Biochemist: One glutamate stands out on this target, a CRM domain-containing protein from Gammaproteobacteria. It sits on a helix, and the starting nanobody reaches it with two different loops. Here are the two chains.

Target: MAISNEQRKAYRAIGHQLNPIVTIASNGLTEGVIEELNRALDDHELIKIKVSVGDRELKKEVIAEVLKISKAELVQQIGNTALLIRRNPKAKPNLSNLKRL

Starting nanobody: QVQLVESGGGLVQAGGSLTLSCVASGRTSSIYRMGWFRQAPGKEREFVAAIGWRSGITNYADSVKGRFTISRDDAKNTVYLQMNSLKPEETAVYYCAAATTVGRRDVAGNYDYWGQGTQVTVSS

Structural biologist: That glutamate is E65. E61 and E57 lie on the same helix, so this face is acidic, and beside it runs a loop from S26 to T30. In the starting model, Y32 in CDR1 and S55 in CDR2 hydrogen-bond to E65, while R33 in CDR1 and R105 in CDR3 form salt bridges with E61. Numbering simply runs along each chain. Structures and outcomes alike are computed estimates, and only experiments could confirm them.

Biochemist: The first round combines G52D and I57F in CDR2 with G103S in CDR3. In the starting design, G52 grazes E65, I57 rests against A64, E65 and K68, and G103 lightly meets L58 and E61. What follows?

Structural biologist: The variant ranks far worse, so the start remains the best design so far. The model finds no reliable placement for it, leaving no new contacts to read. D52 would put a negative charge near E65, a plausible source of repulsion, but the three mutations aren't separated.

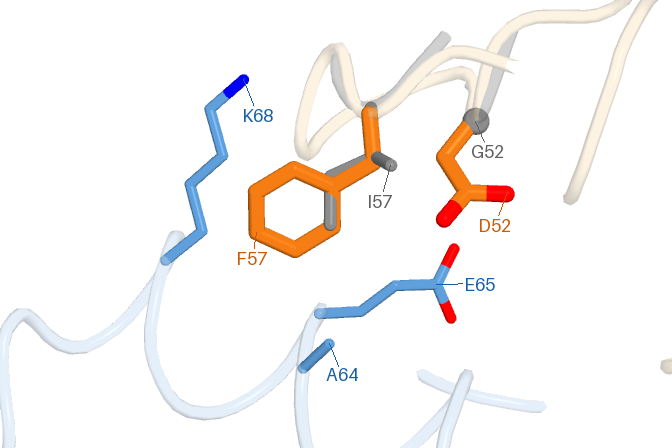
Close-up of G52D and I57F laid onto the earlier design's pose, with old side chains gray, new ones orange, and target residues A64, E65 and K68 blue. The close-ups each come from a single predicted structure, whose polar contacts are dashed; some don't hold up in repeat predictions, and the text doesn't count them.

Biochemist: Next is Y32M+I57M. Y32 touches G28 and hydrogen-bonds to E65; I57 is as before.

Structural biologist: Predicted affinity is lower, and neither mutation is kept. The binder shifts: M32 now lies against L29 and T30, and M57 against K60 and E61. Methionine can't replace tyrosine's hydrogen bond to E65, which may contribute, though I57M could matter too.

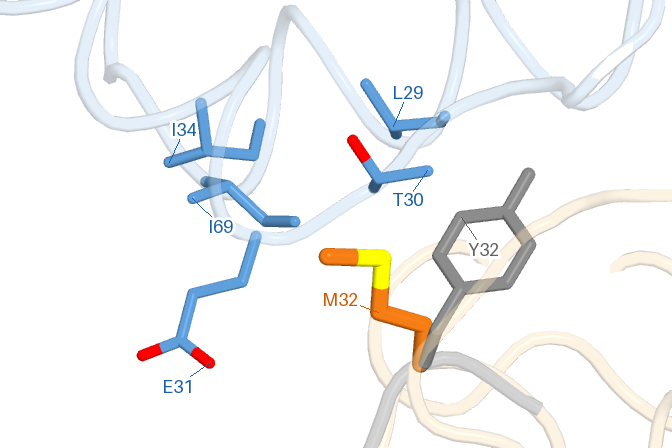
Close-up of Y32M, with the old binder laid onto the new pose, near target residues L29, T30, E31, I34 and I69.

Biochemist: Then G52H+R104K. G52 only skims E65, while R104 in CDR3 forms a salt bridge with the target's D55.

Structural biologist: The predicted effect is strongly negative, and the start stands. Again no trustworthy placement emerges. Lysine keeps arginine's positive charge, so loss of charge can't be the explanation, and the contacts offer no other.

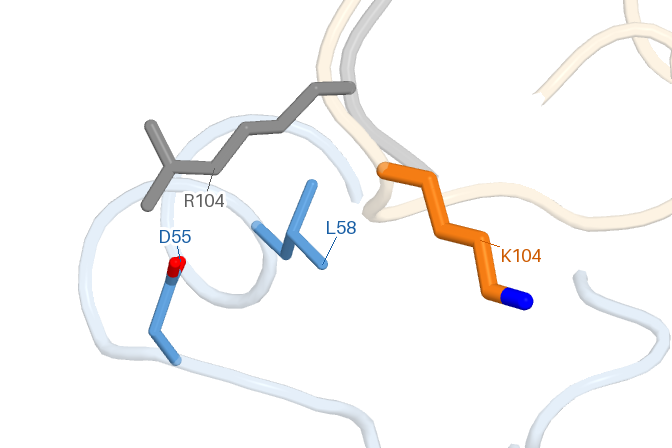
Close-up of R104K laid onto the earlier design's pose, near target residues D55 and L58.

Biochemist: Now a single mutation, G103T, at the CDR3 position that grazes L58 and E61.

Structural biologist: This one ranks better and becomes the best design so far. T103 still makes only light contact with L58, and the model even loses the R33 salt bridge with E61. The listed contacts therefore don't explain the gain.

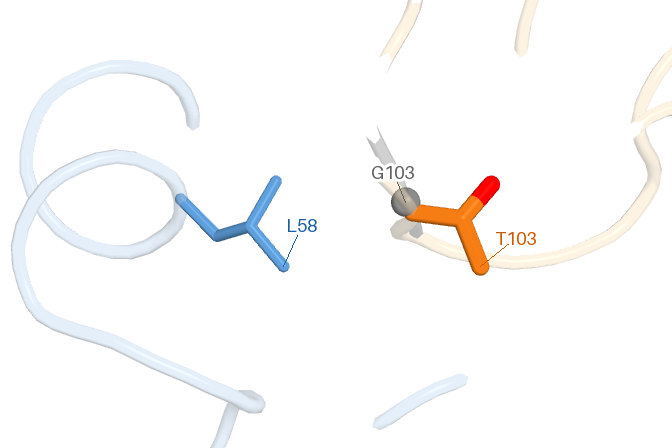
Close-up of G103T beside target residue L58.

Biochemist: With T103 in place, G52L is tried. G52 has little more than a glancing contact with E65.

Structural biologist: Predicted affinity is essentially unchanged, so G52 stays. L52 does settle against E61 and E65, and R33 regains its salt bridge with E61, but Y32 swaps its E65 hydrogen bond for one to E61. Gains and losses may roughly cancel.

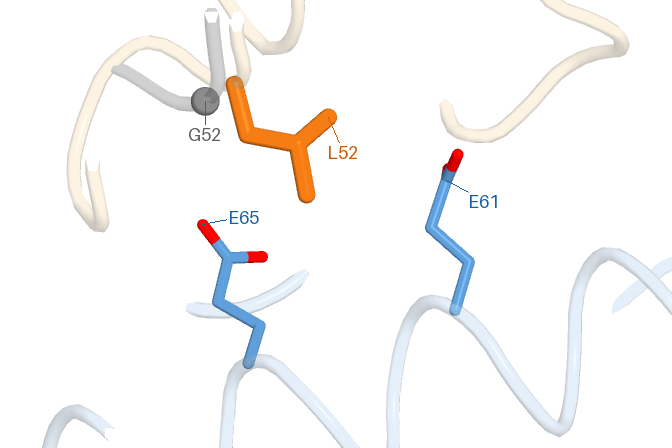
Close-up of G52L beside target residues E61 and E65.

Biochemist: S55K comes next, alone. S55 hydrogen-bonds to E65, sits against E65 and I69, and its backbone bonds to K68.

Structural biologist: It is predicted to diminish binding severely, and S55 is retained. No dependable pose remains. Lysine's charge should suit E65, so its length is the likelier problem where a small serine fits closely.

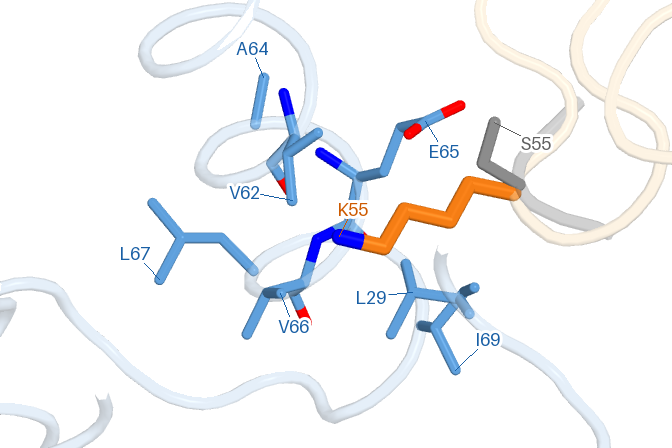
Close-up of S55K laid onto the earlier design's pose, near target residues L29, V62, A64, E65, V66, L67 and I69.

Biochemist: The next round joins N59Y, R104Y and R105N. N59 in CDR2 has no steady contact, R104 pairs with D55, and R105 now only skims E61.

Structural biologist: The variant ranks far worse, and nothing carries forward. Y59 rests against E61, Y104 hydrogen-bonds to D55 and touches L58, and N105 stays at the edge of E61. Trading R104's charge pairing for a neutral hydrogen bond may cost something, but the round doesn't isolate it.

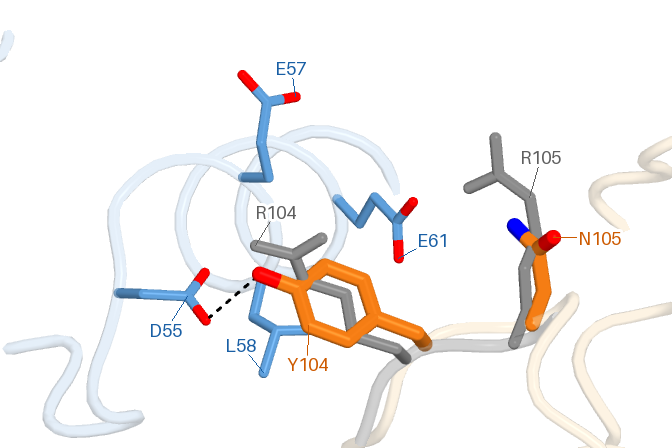
Close-up of R104Y and R105N near target residues D55, E57, L58 and E61.

Biochemist: Then G52K+G56T+T100P. G52 skims E65, G56 in CDR2 skims K68, and T100 in CDR3 skims N27.

Structural biologist: Another large predicted loss, so the best design so far is unchanged. The model can't place this variant reliably. K52 has the charge to suit E65, yet that doesn't rescue it. Proline stiffens a backbone, which might disturb CDR3, but no single mutation can be blamed.

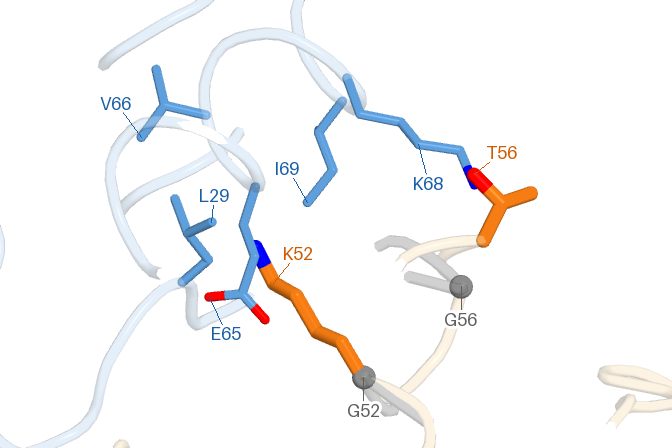
Close-up of G52K and G56T laid onto the earlier design's pose, near target residues L29, E65, V66, K68 and I69.

Biochemist: G52L returns, this time with A108E. A108, in CDR3, has no steady contact with the target.

Structural biologist: The ranking hardly moves, and neither mutation is adopted. L52 again lies along E61 and E65, while E108 touches nothing steadily. That fits a position outside the working interface.

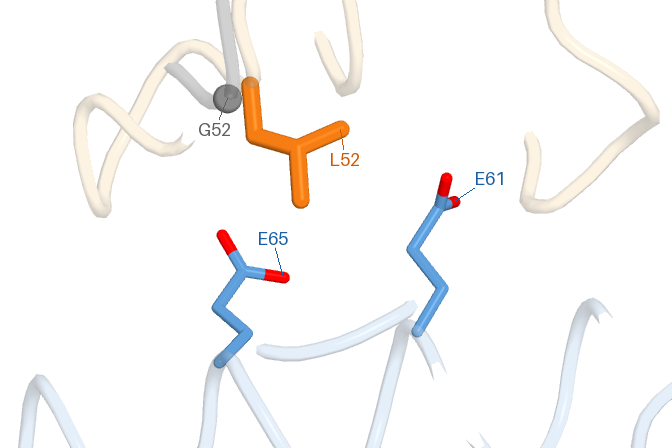
Close-up of G52L, from the round that also carries A108E, beside target residues E61 and E65.

Biochemist: What about T103V, where the threonine lightly touches L58?

Structural biologist: Predicted binding is about level, so T103 stays. V103 keeps the same light contact, and R33 regains its salt bridge with E61. Valine is close to threonine in size but lacks the hydroxyl, so that group probably matters little here.

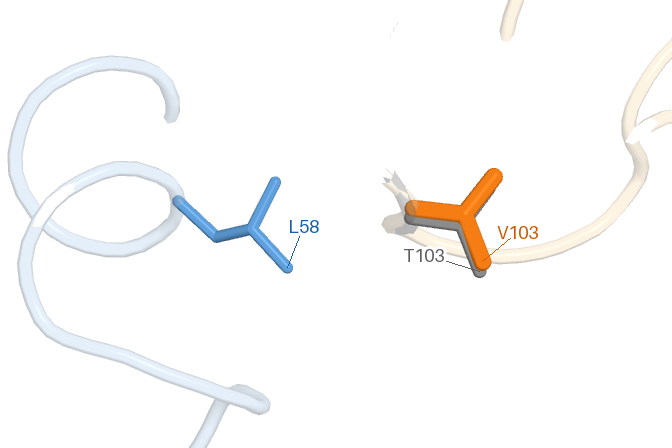
Close-up of T103V beside target residue L58.

Biochemist: The following round is R54L+T103G+R105Y. R54's side chain hydrogen-bonds to the backbone of L29 and rests on T30 and I34; T103 and R105 make only light contacts.

Structural biologist: It ranks worse and is set aside. L54 covers T30, E31 and I34, while G103 and Y105 stay peripheral. Leucine's side chain can't make the hydrogen bond to L29, a possible cost in this pose, though three mutations are entangled.

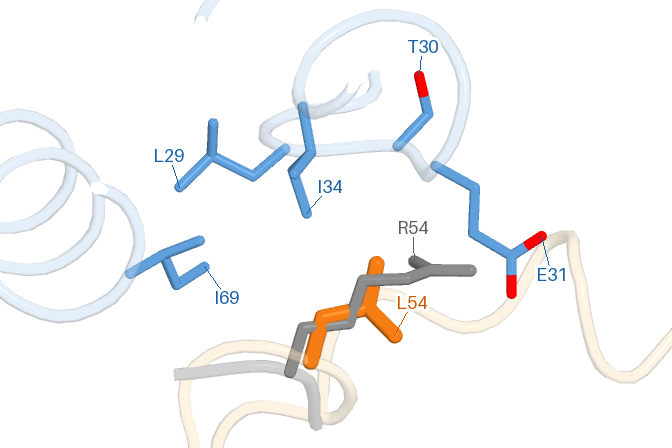
Close-up of R54L near target residues L29, T30, E31, I34 and I69.

Biochemist: Now G52L+W53H+R54A, all in CDR2. G52 grazes E65, W53 has no steady contact, and R54 holds L29 and its neighbors as just described.

Structural biologist: The trio is predicted to boost binding, and all three mutations are carried forward. The binder shifts: L52 lies against E61 and E65, H53 and A54 each make a backbone hydrogen bond to E65, and Y32 moves onto L29 and I34. Small A54 may allow this closer approach. G52L alone was neutral, so it doesn't account for the gain by itself.

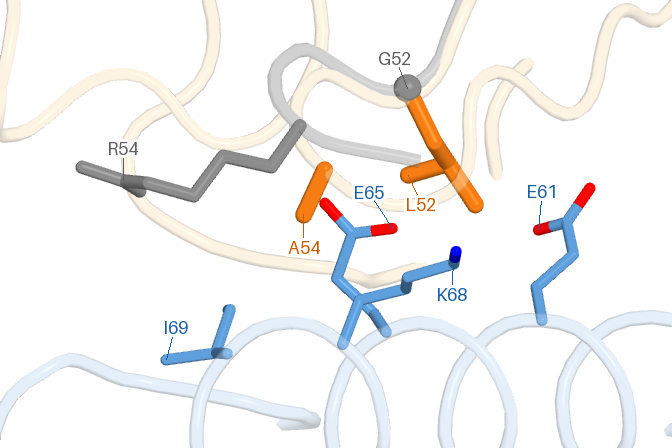
Close-up of G52L and R54A, with the old binder laid onto the new pose, near target residues E61, E65, K68 and I69.

Biochemist: On that new design, T103E is tested. T103 now brushes S26, N27, G28 and L58.

Structural biologist: The predicted effect is strongly negative, and T103 remains. E103 keeps slight contact with S26 and L58, but Y32 leaves L29 and I34. A negative charge near this acidic face is a likely liability.

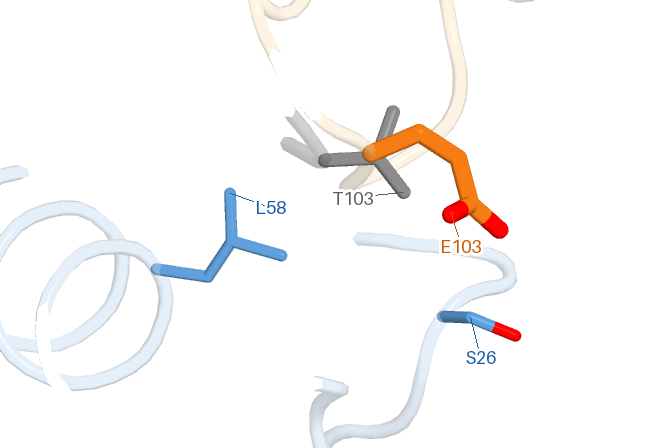
Close-up of T103E, with the old binder laid onto the new pose, near target residues S26 and L58.

Biochemist: Then L52H, alone, replacing the leucine that rests on E61 and E65.

Structural biologist: It ranks far worse, and L52 is kept. The model no longer finds a credible placement. Histidine is more polar than leucine and probably a poorer match for that packing.

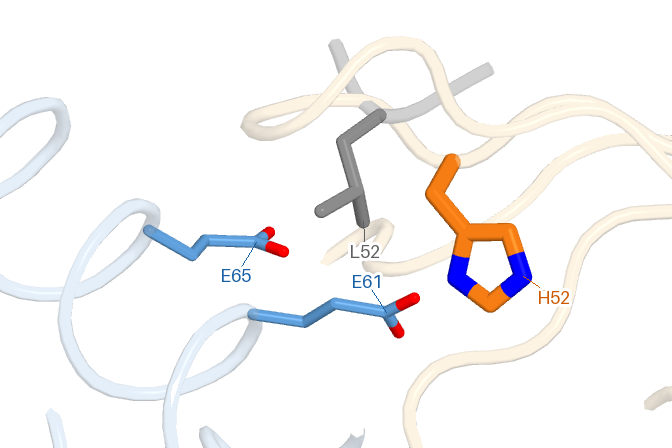
Close-up of L52H beside target residues E61 and E65.

Biochemist: Next, T101R+R105Y in CDR3. T101 sits against T30, and R105 has a salt bridge with E61.

Structural biologist: Predicted affinity is higher, and both mutations join the best design so far. R101 keeps T30 and adds a side-chain hydrogen bond to the backbone of N27; Y105 merely brushes E57 and E61. Arginine's longer, polar side chain plausibly helps, but the pair isn't separated.

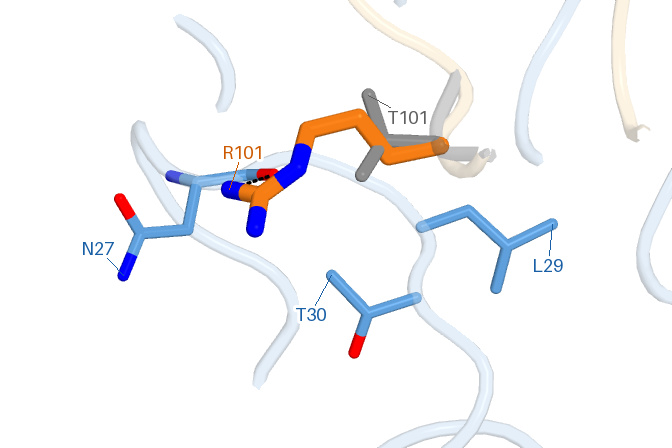
Close-up of T101R near target residues N27, L29 and T30.

Biochemist: And R101T+V102Y? R101 has the contacts just described; V102 rests on L29 and V62 and shares a backbone-to-backbone hydrogen bond with L29.

Structural biologist: The variant ranks far worse, so R101 and V102 stay. T101 only grazes S26, while Y102 spreads over I24, S26, G28, L29 and V62, and the binder shifts. More contacts don't mean a better prediction. Tyrosine's bulk may force the shift, though losing R101 could also hurt.

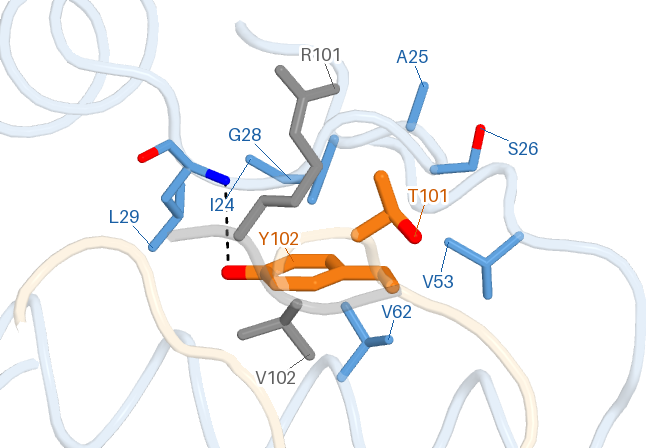
Close-up of R101T and V102Y near target residues I24, A25, S26, G28, L29, V53 and V62.

Biochemist: Which design stands at the end?

Structural biologist: The one carrying G52L, W53H, R54A, T101R, G103T and R105Y, which is predicted to bind far better than the start.

Final nanobody: QVQLVESGGGLVQAGGSLTLSCVASGRTSSIYRMGWFRQAPGKEREFVAAILHASGITNYADSVKGRFTISRDDAKNTVYLQMNSLKPEETAVYYCAAATRVTRYDVAGNYDYWGQGTQVTVSS

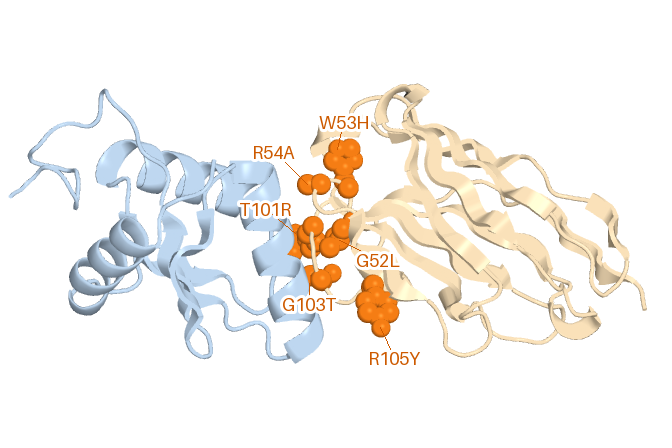
The whole final complex, with the target pale blue, the binder pale orange, and the side chains that differ from the start shown as orange spheres.

Biochemist: So what does this target want from a binder?

Structural biologist: The predictions favor a close fit around E61 and E65, plus a grip on the S26–T30 loop. In CDR1, they keep aromatic Y32 against L29, I34 and I69, and positive R33 paired with E61. In CDR2, position 52 favors leucine over histidine once the neighboring changes are in place, while small A54 succeeds as part of a trio. Position 55 wants a small, polar serine; lysine fails there on its own.

In CDR3, R101 reaching N27 looks useful, though it arrives with R105Y. V102 suits the greasy patch of L29 and V62, and tyrosine there fails, albeit alongside R101T. Position 103 accepts threonine or valine but not glutamate. What to avoid, then, is added negative charge facing the glutamates and long side chains in tight spots. Positive charge isn't a cure-all either: K55 fails alone, and K52 fails in company.